# Designing a minibinder for a Streptomycetaceae anti-sigma factor antagonist

Target sequence: MTQISPSHIDPSSRATLTTARIGSVLVLRLAGELDLASGTILDEASATDASMIVFDLSRLDFCDSTGLNILLRLRLDAERRGIPVHVAAAPRQVARLLEITGAAQIFPMHDSVETAMSTLSGEQG

Starting binder: MKAELEYEEDLNMYVLRIIKDGKIIFAFLIKKGELYGFDVFDGKLIPYSNDKEKAEKKFYKDLEKLAKRYNLTEEDKEEIKKLFKEMISQ

Folding the sequences together gives this model.
């Protein structure tokens, strides 16, 4: 069931975050322009416990070095807690950024959230 | 070891990738005069000073760390230095 968590979104931010839990998986959908540092987005990821976090980037219009930094910091925080982070549905420009920098080597990349979640089914042990 | 300097037009960004054994191990990024390093081993984006002298000093320090971690040769380091200087001269 999808949850909406608007309380941690800065009204002046050009990025928004929507959260949903699907079983033990936390899906963080980032929308808009991910070019601002946002403690709110970091707080959302830090406050939850999950078997996997999936960044759903399907609604992301823009991501540059600032946006890349946000994704990397969220990953580091989650990985410190033993929670793997995957990326799903990155638009072509965003996927290109992750690929040319090497970030795609540390974010498993998937065409969809469903595909990302399928990697967990055999490893729940 | 291979170093590749590329201007990515869609992103309006220069990227210097350092590749060993078919994997990117480090990347330098410049967009609108802001220089970052991405250390793939640490999974961290590293901001550099917009003061060129300070940025070059940090570059040499980070290059030595990289070379020690991945056993880069002096020839490897010279290749990276050459391309880094080309990149920041943009």
């Amino acid at each position: 069931m999808t949850q909406i968590s608007p309380s941690h979104i800065d009204p002046s931010s050009r990025a928004t975050l929507t959260t949903a839990r699907i079983g033990s998986v936390l899906v963080l959908r980032l929308a808009g322009e991910l070019d601002l540092a946002s403690g709110t987005i970091l707080d959302e990821a830090s406050a939850t416990d999950a078997s996997m976090i999936v960044f759903d980037l399907s609604r992301l219009d823009f991501c540059d070095s600032t946006g890349l930094n946000i994704l990397l910091r969220l990953r580091l925080d989650a990985e410190r807690r033993g929670i793997p982070v995957h990326v799903a549905a990155a638009p072509r420009q965003v996927a290109r950024l992750l690929e040319i920098t090497g970030a795609a080597q540390i974010f498993p990349m998937h065409d969809s959230v469903e595909t990302a979640m399928s990697t967990l089914s055999g490893e729940q042990g | 070891m291979k170093a590749e300097l590329e201007y990515e037009e869609d992103l309006n960004m220069y990227v210097l990738r350092i590749i060993k054994d078919g994997k990117i191990i480090f990347a330098f990024l410049i967009k609108k005069g802001e220089l970052y390093g991405f250390d793939v081993f640490d999974g961290k984006l590293i901001p550099y000073s917009n003061d060129k002298e300070k940025a070059e000093k940090k570059f040499y320090k980070d290059l030595e760390k990289l070379a020690k971690r991945y056993n880069l040769t002096e020839e490897d380091k010279e290749e990276i230095k050459k391309l880094f200087k080309e990149m920041i001269s943009q």

Every structure and every effect on binding described here is a computational prediction, not a measurement.

## 1. F38M

Q: Good or bad for binding: the binder swap F38M?

A: Good, by prediction. Met38, on strand 4, keeps phenylalanine's contacts with target Leu72, Thr101, Ala103 and Ile106. It gives up target Gly102, but binder Val40 now packs against Gly102 and Ile106. A flexible chain may fit this largely nonpolar patch better than a rigid ring. This variant becomes the baseline, the design on which further swaps are made.

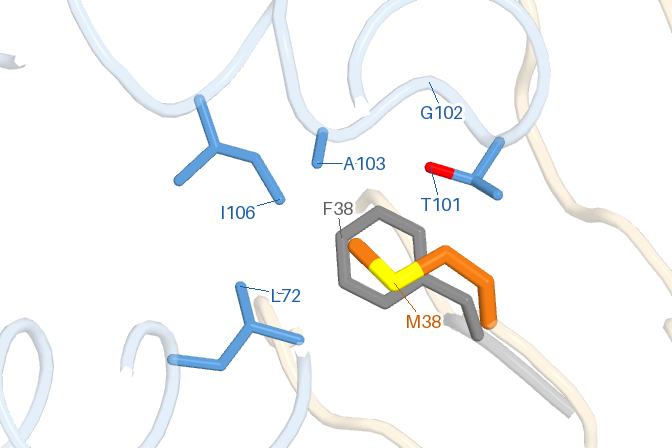
F38M beside target Leu72, Thr101 and Ile106, with the old side chain gray, the new one orange and target residues blue. Here and below, any dashes link polar atoms that lie close in one sampled model; only those that persist from model to model count as bonds in the text.

## 2. R17K and G43Y

Q: How do R17K and G43Y alter the interaction with the target?

A: The predicted interaction is greatly diminished. Tyr43 adds packing against target Arg75, Leu76 and Ile106, but Lys17 only grazes target Ile100, and binder Lys44 loses target Leu76. Strand 5 may need glycine's small size or flexibility, though either swap could be responsible.

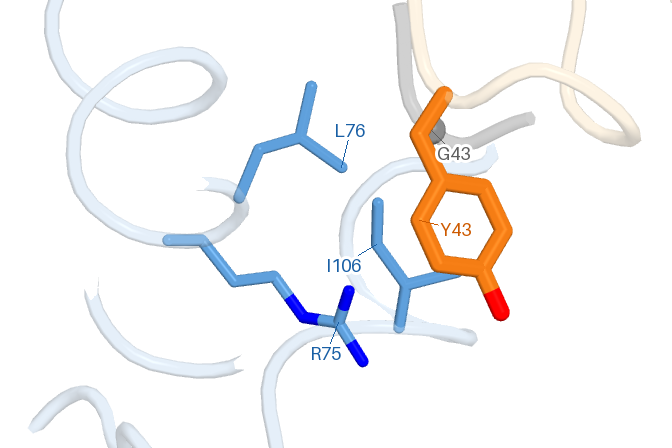
G43Y with target Arg75, Leu76 and Ile106.

## 3. E8S and G43P

Q: With E8S and G43P, would the binder hold the target more firmly?

A: No, far less firmly, the prediction says. Shortening Glu8 to serine removes a salt bridge to target Arg96 and most contact with target Ile100. Pro43 reaches target Leu72 and Ile106, but proline often disrupts strands, so both swaps are suspects.

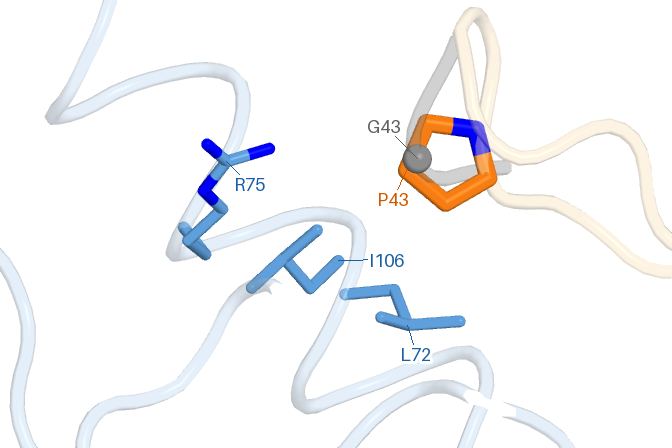
G43P with target Leu72, Arg75 and Ile106.

## 4. Y36W

Q: Does Y36W weaken the interaction?

A: No, the modelled interaction is essentially unaffected. The larger ring on strand 4 keeps target Ser65 and adds Asn69, while binder Leu45 gains target Leu68. The extra contact brings no clear benefit, and the baseline stays.

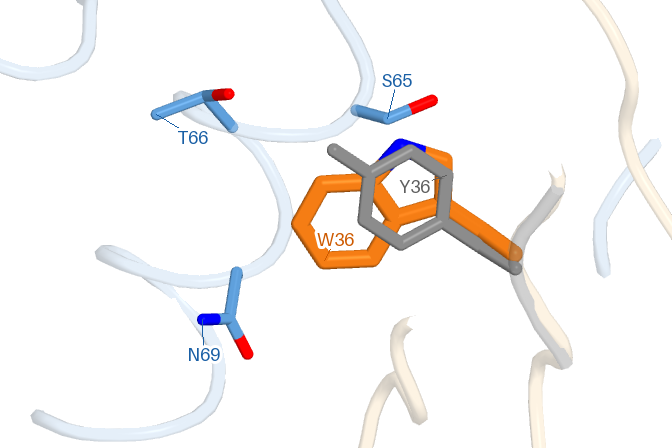
Y36W with target Ser65, Thr66 and Asn69.

## 5. I24E and K44A

Q: How does the variant with I24E and K44A rank against the baseline?

A: Far below it in predicted binding, with no reliable placement on the target. In the baseline, Ile24 lies against target Gly102 and makes a backbone hydrogen bond to Gln105, while Lys44 rests on target Leu76. Adding charge at one spot and trimming the other may both cost packing.

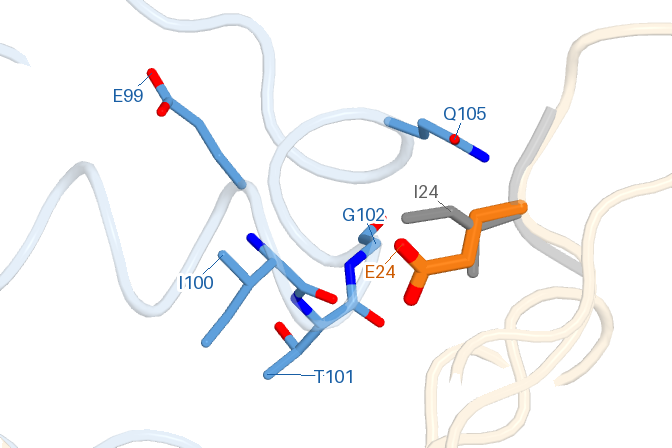
I24E laid onto the baseline's pose, near target Thr101, Gly102 and Gln105.

## 6. K31F

Q: What does K31F do to complex formation?

A: It is predicted to leave it about the same. On strand 3, Lys31 only brushes target Phe62, whereas Phe31 packs against target Asp64 and Ser65. Binder Lys32 gains a salt bridge to Asp64, and binder Tyr36 a hydrogen bond to Ser65. These gains leave the neutral result unexplained, and the swap is dropped.

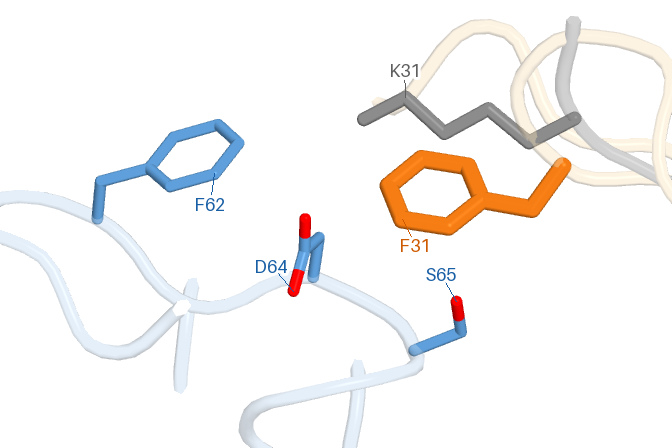
K31F with target Phe62, Asp64 and Ser65.

## 7. M38F and D76E

Q: Good or bad for binding: M38F with D76E?

A: Bad, in the model. Binder position 76, on helix 2, makes no lasting target contact with either residue. The likelier cause is Phe38, which trades target Ile106 for Gly102, while binder Val40 loses both.

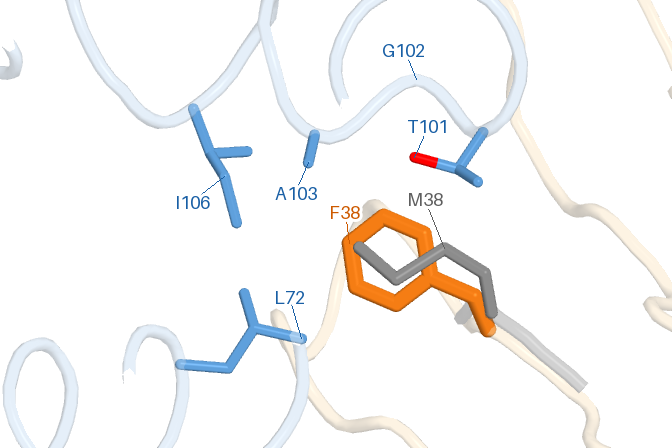
M38F with target Leu72, Gly102 and Ile106.

## 8. D42P and L45F

Q: How do D42P and L45F alter the interaction?

A: They leave the computed interaction roughly unaltered. Phe45 adds target Leu68 and Leu72 to leucine's Ser65 and Asn69, and the Pro42 backbone hydrogen-bonds to target Arg75. However, binder Arg17, Val40 and Lys44 each lose packing, perhaps cancelling the gains. Neither swap is kept.

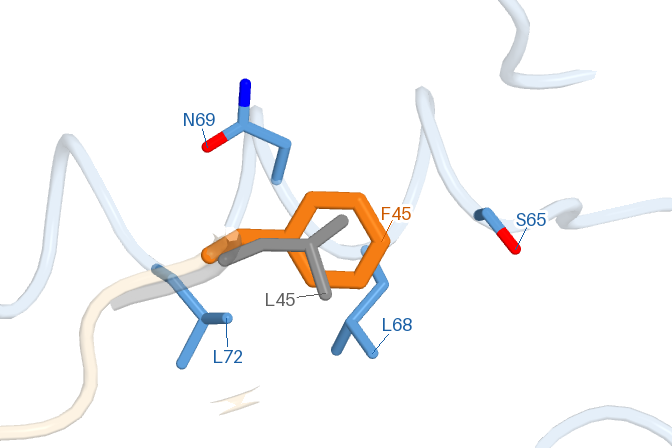
L45F with target Ser65, Leu68, Asn69 and Leu72.

## 9. Y36L and L45N

Q: Would Y36L and L45N give a firmer hold?

A: No, the expected hold is far looser. Leu36 scarcely reaches target Ser65, and the polar Asn45 loses it, keeping only target Asn69. Binder Val40 and Lys44 also lose contacts. This target helix seems to need more cover than the pair provides.

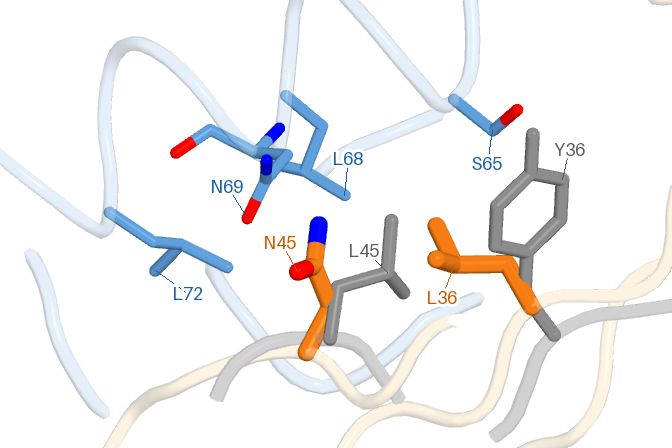
L45N and Y36L with target Ser65, Leu68, Asn69 and Leu72.

## 10. R17K and M38F

Q: Do R17K and M38F weaken the interaction?

A: Yes, they are predicted to weaken it. Lys17 preserves arginine's packing on target Ile100, but binder positions 38 and 40 both lose target Ile106. That echoes trial 7 and points toward Phe38, without clearing Lys17.

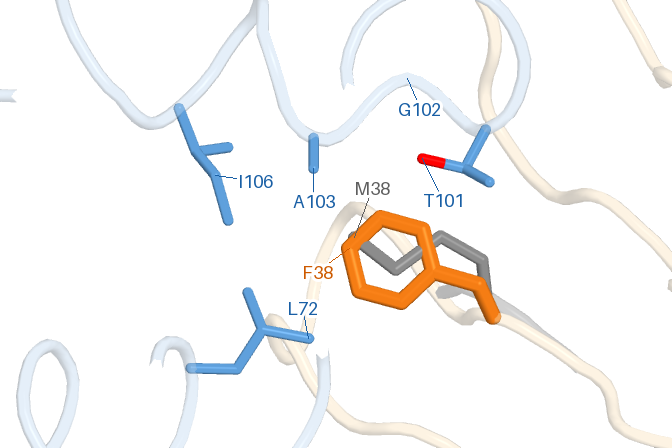
M38F with target Leu72, Thr101 and Ile106.

## 11. R17F and V40I

Q: Where does the variant with R17F and V40I rank against the baseline?

A: Far below it for modelled binding, and no trustworthy complex emerges. In the baseline, Arg17 on strand 2 lies against target Ile100, and Val40, in a loop, against target Gly102 and Ile106. Either site may resist bulkier shapes, but there are no contacts to check.

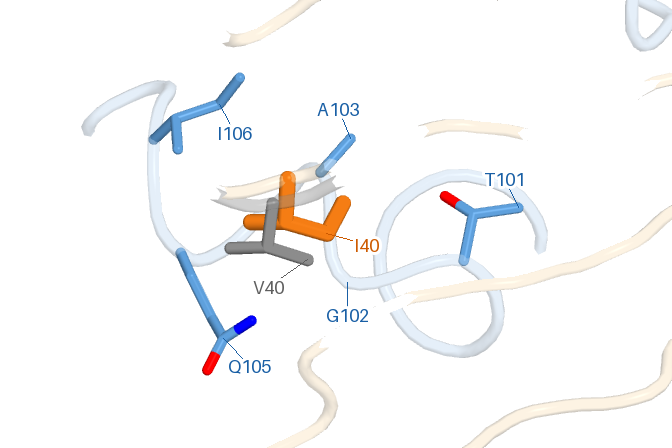
V40I with target Gly102, Gln105 and Ile106.

## 12. R17W and K31I

Q: What do R17W and K31I do to complex formation?

A: It is predicted to be strongly disfavoured. Trp17 packs on target Ile100 and hydrogen-bonds to its backbone, while Ile31 only skims target Ser65. The binder shifts, and its Val15, Ala27 and Val40 lose target Ile100, Thr101 and Ile106, respectively. The large ring may be pushing the sheet out of place.

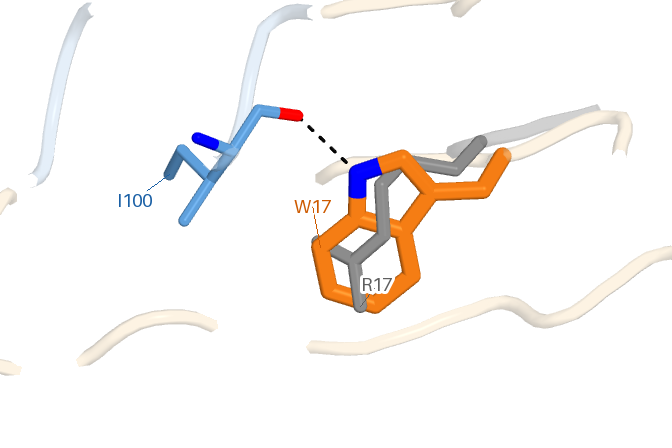
R17W with target Ile100.

## 13. E8K and I24Y

Q: Good or bad for binding: E8K with I24Y?

A: Bad, as computed. Lys8 replaces the salt bridge to target Arg96 with a nearby like charge, although binder Asp10 now pairs with that arginine. Tyr24 adds hydrogen bonds to the backbone of target Glu99 and Ile100, but binder Ala27 and Val40 lose packing. Repulsion and displaced packing may outweigh the new bonds.

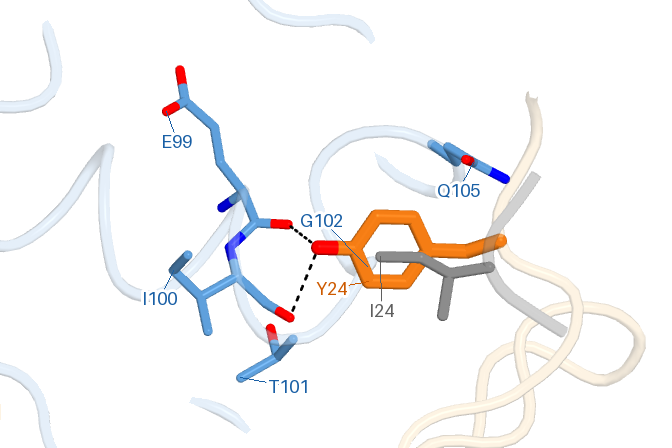
I24Y with target Glu99, Ile100, Gly102 and Gln105.

## 14. Y36L and L45A

Q: How do Y36L and L45A alter the interaction?

A: The modelled interaction is diminished. Leu36 keeps target Ser65, but Ala45 retains only target Asn69, and binder Val40 and Lys44 again lose contacts. The drop is smaller than with Asn45 in trial 9, suggesting that polarity here costs more than small size.

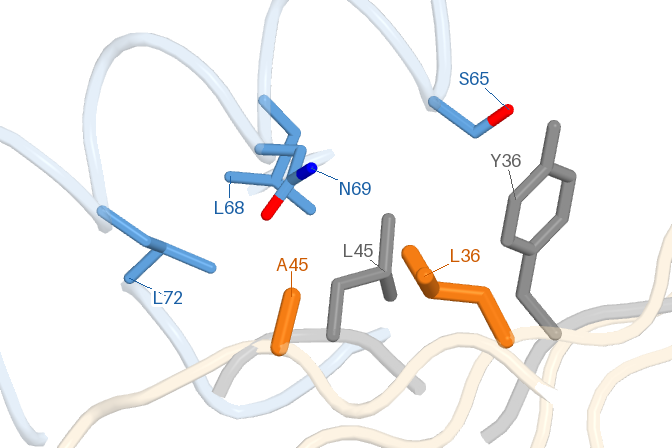
L45A and Y36L with target Ser65, Leu68, Asn69 and Leu72.

## 15. R17Q and L45M

Q: With R17Q and L45M, would the binder hold on more firmly?

A: Yes, more firmly, by prediction. Gln17 exchanges packing on target Ile100 for a hydrogen bond to its backbone, without the shift seen with tryptophan. Met45 keeps target Ser65 and Asn69 and adds Leu68 and Leu72, nonpolar partners suited to its long chain. The credit cannot be divided, and both swaps enter the baseline.

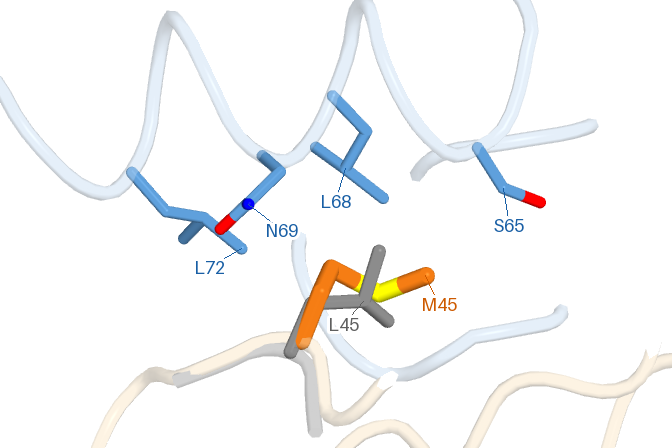
L45M with target Ser65, Leu68, Asn69 and Leu72.

## 16. Q17N and M45R

Q: Do Q17N and M45R weaken the interaction?

A: Yes, severely in the prediction, which finds no dependable binding position. Asparagine may be too short for glutamine's bond to target Ile100, and arginine would bring a charge where methionine meets target Leu68 and Leu72.

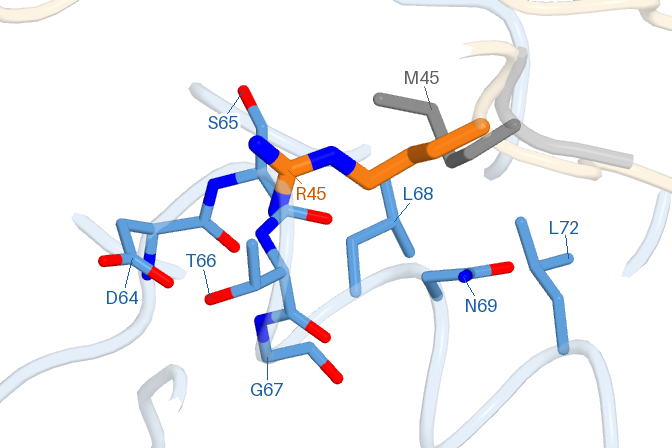
M45R laid onto the baseline's pose, near target Ser65, Leu68, Asn69 and Leu72.

## 17. K31Q and Y36W

Q: How does the variant with K31Q and Y36W rank against the baseline?

A: Above it in predicted binding. Where Lys31 has no stable contact, Gln31 packs on target Asp64 and hydrogen-bonds to both the backbone and side chain of Ser65. Trp36 extends from Ser65 to target Thr66 and Asn69, and binder Lys32 pairs with Asp64, though binder Lys44 loses target Leu76. Y36W alone is neutral on an earlier baseline, so glutamine's fit to this polar patch, or the combination, probably matters. Both swaps are carried forward.

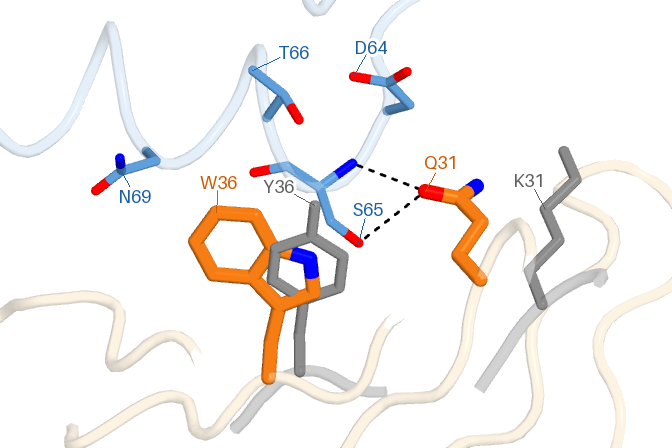
Y36W and K31Q with target Asp64, Ser65, Thr66 and Asn69.

## 18. L29F and M38G

Q: What do L29F and M38G do to complex formation?

A: It is predicted to be heavily disfavoured. Phe29 keeps leucine's contact with target Thr101, but Gly38 abandons target Leu72, Thr101, Ala103 and Ile106. The emptied patch is the likelier cause.

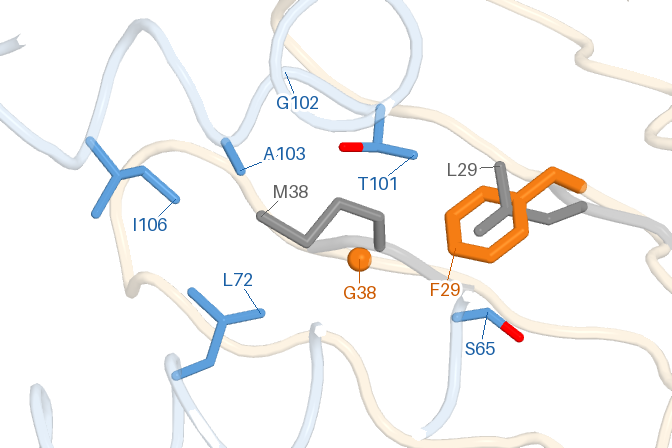
M38G and L29F with target Leu72, Thr101, Ala103 and Ile106.

## The final design

The best design comes from trial 17 and carries R17Q, K31Q, Y36W, F38M and L45M. Its interface is confidently modelled, and its predicted binding is far better than the starting binder's.

Final binder: MKAELEYEEDLNMYVLQIIKDGKIIFAFLIQKGELWGMDVFDGKMIPYSNDKEKAEKKFYKDLEKLAKRYNLTEEDKEEIKKLFKEMISQ

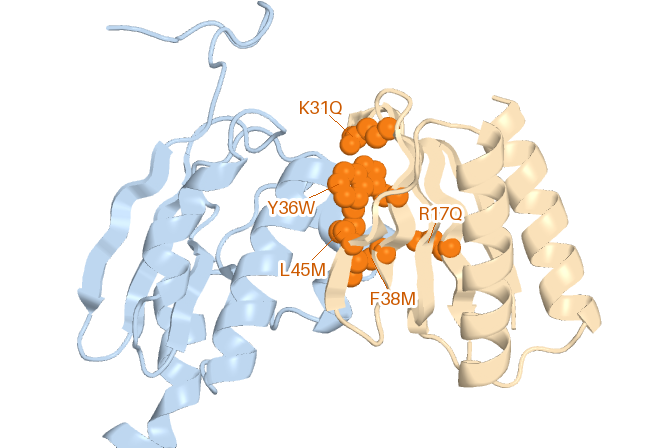
The final complex, with the target pale blue, the binder pale orange and side chains that differ from the start as orange spheres.

## What this target wants

The predictions favor a sheet with nonpolar side chains over the target's helices. Binder Leu11, Met13 and Val15 cover target Leu97 and Ile100, while binder Ile24, Ala27 and Leu29 meet target Thr101. Methionine at binder position 38, the only improvement made by a lone swap, works with Val40 around target Ile106. A second methionine at 45, with tryptophan at 36, covers the target helix from Ser65 to Asn69.

They also favor matched polar partners: binder Glu8 for target Arg96, Gln17 for the target Ile100 backbone, and Gln31 and Lys32 for target Ser65 and Asp64.

The choices to avoid, mostly judged from paired swaps, are phenylalanine or glycine at binder position 38, small, polar or charged residues at 45, aromatic rings at 17, and replacing Glu8 or Gly43. New contacts tend not to help when existing packing is lost.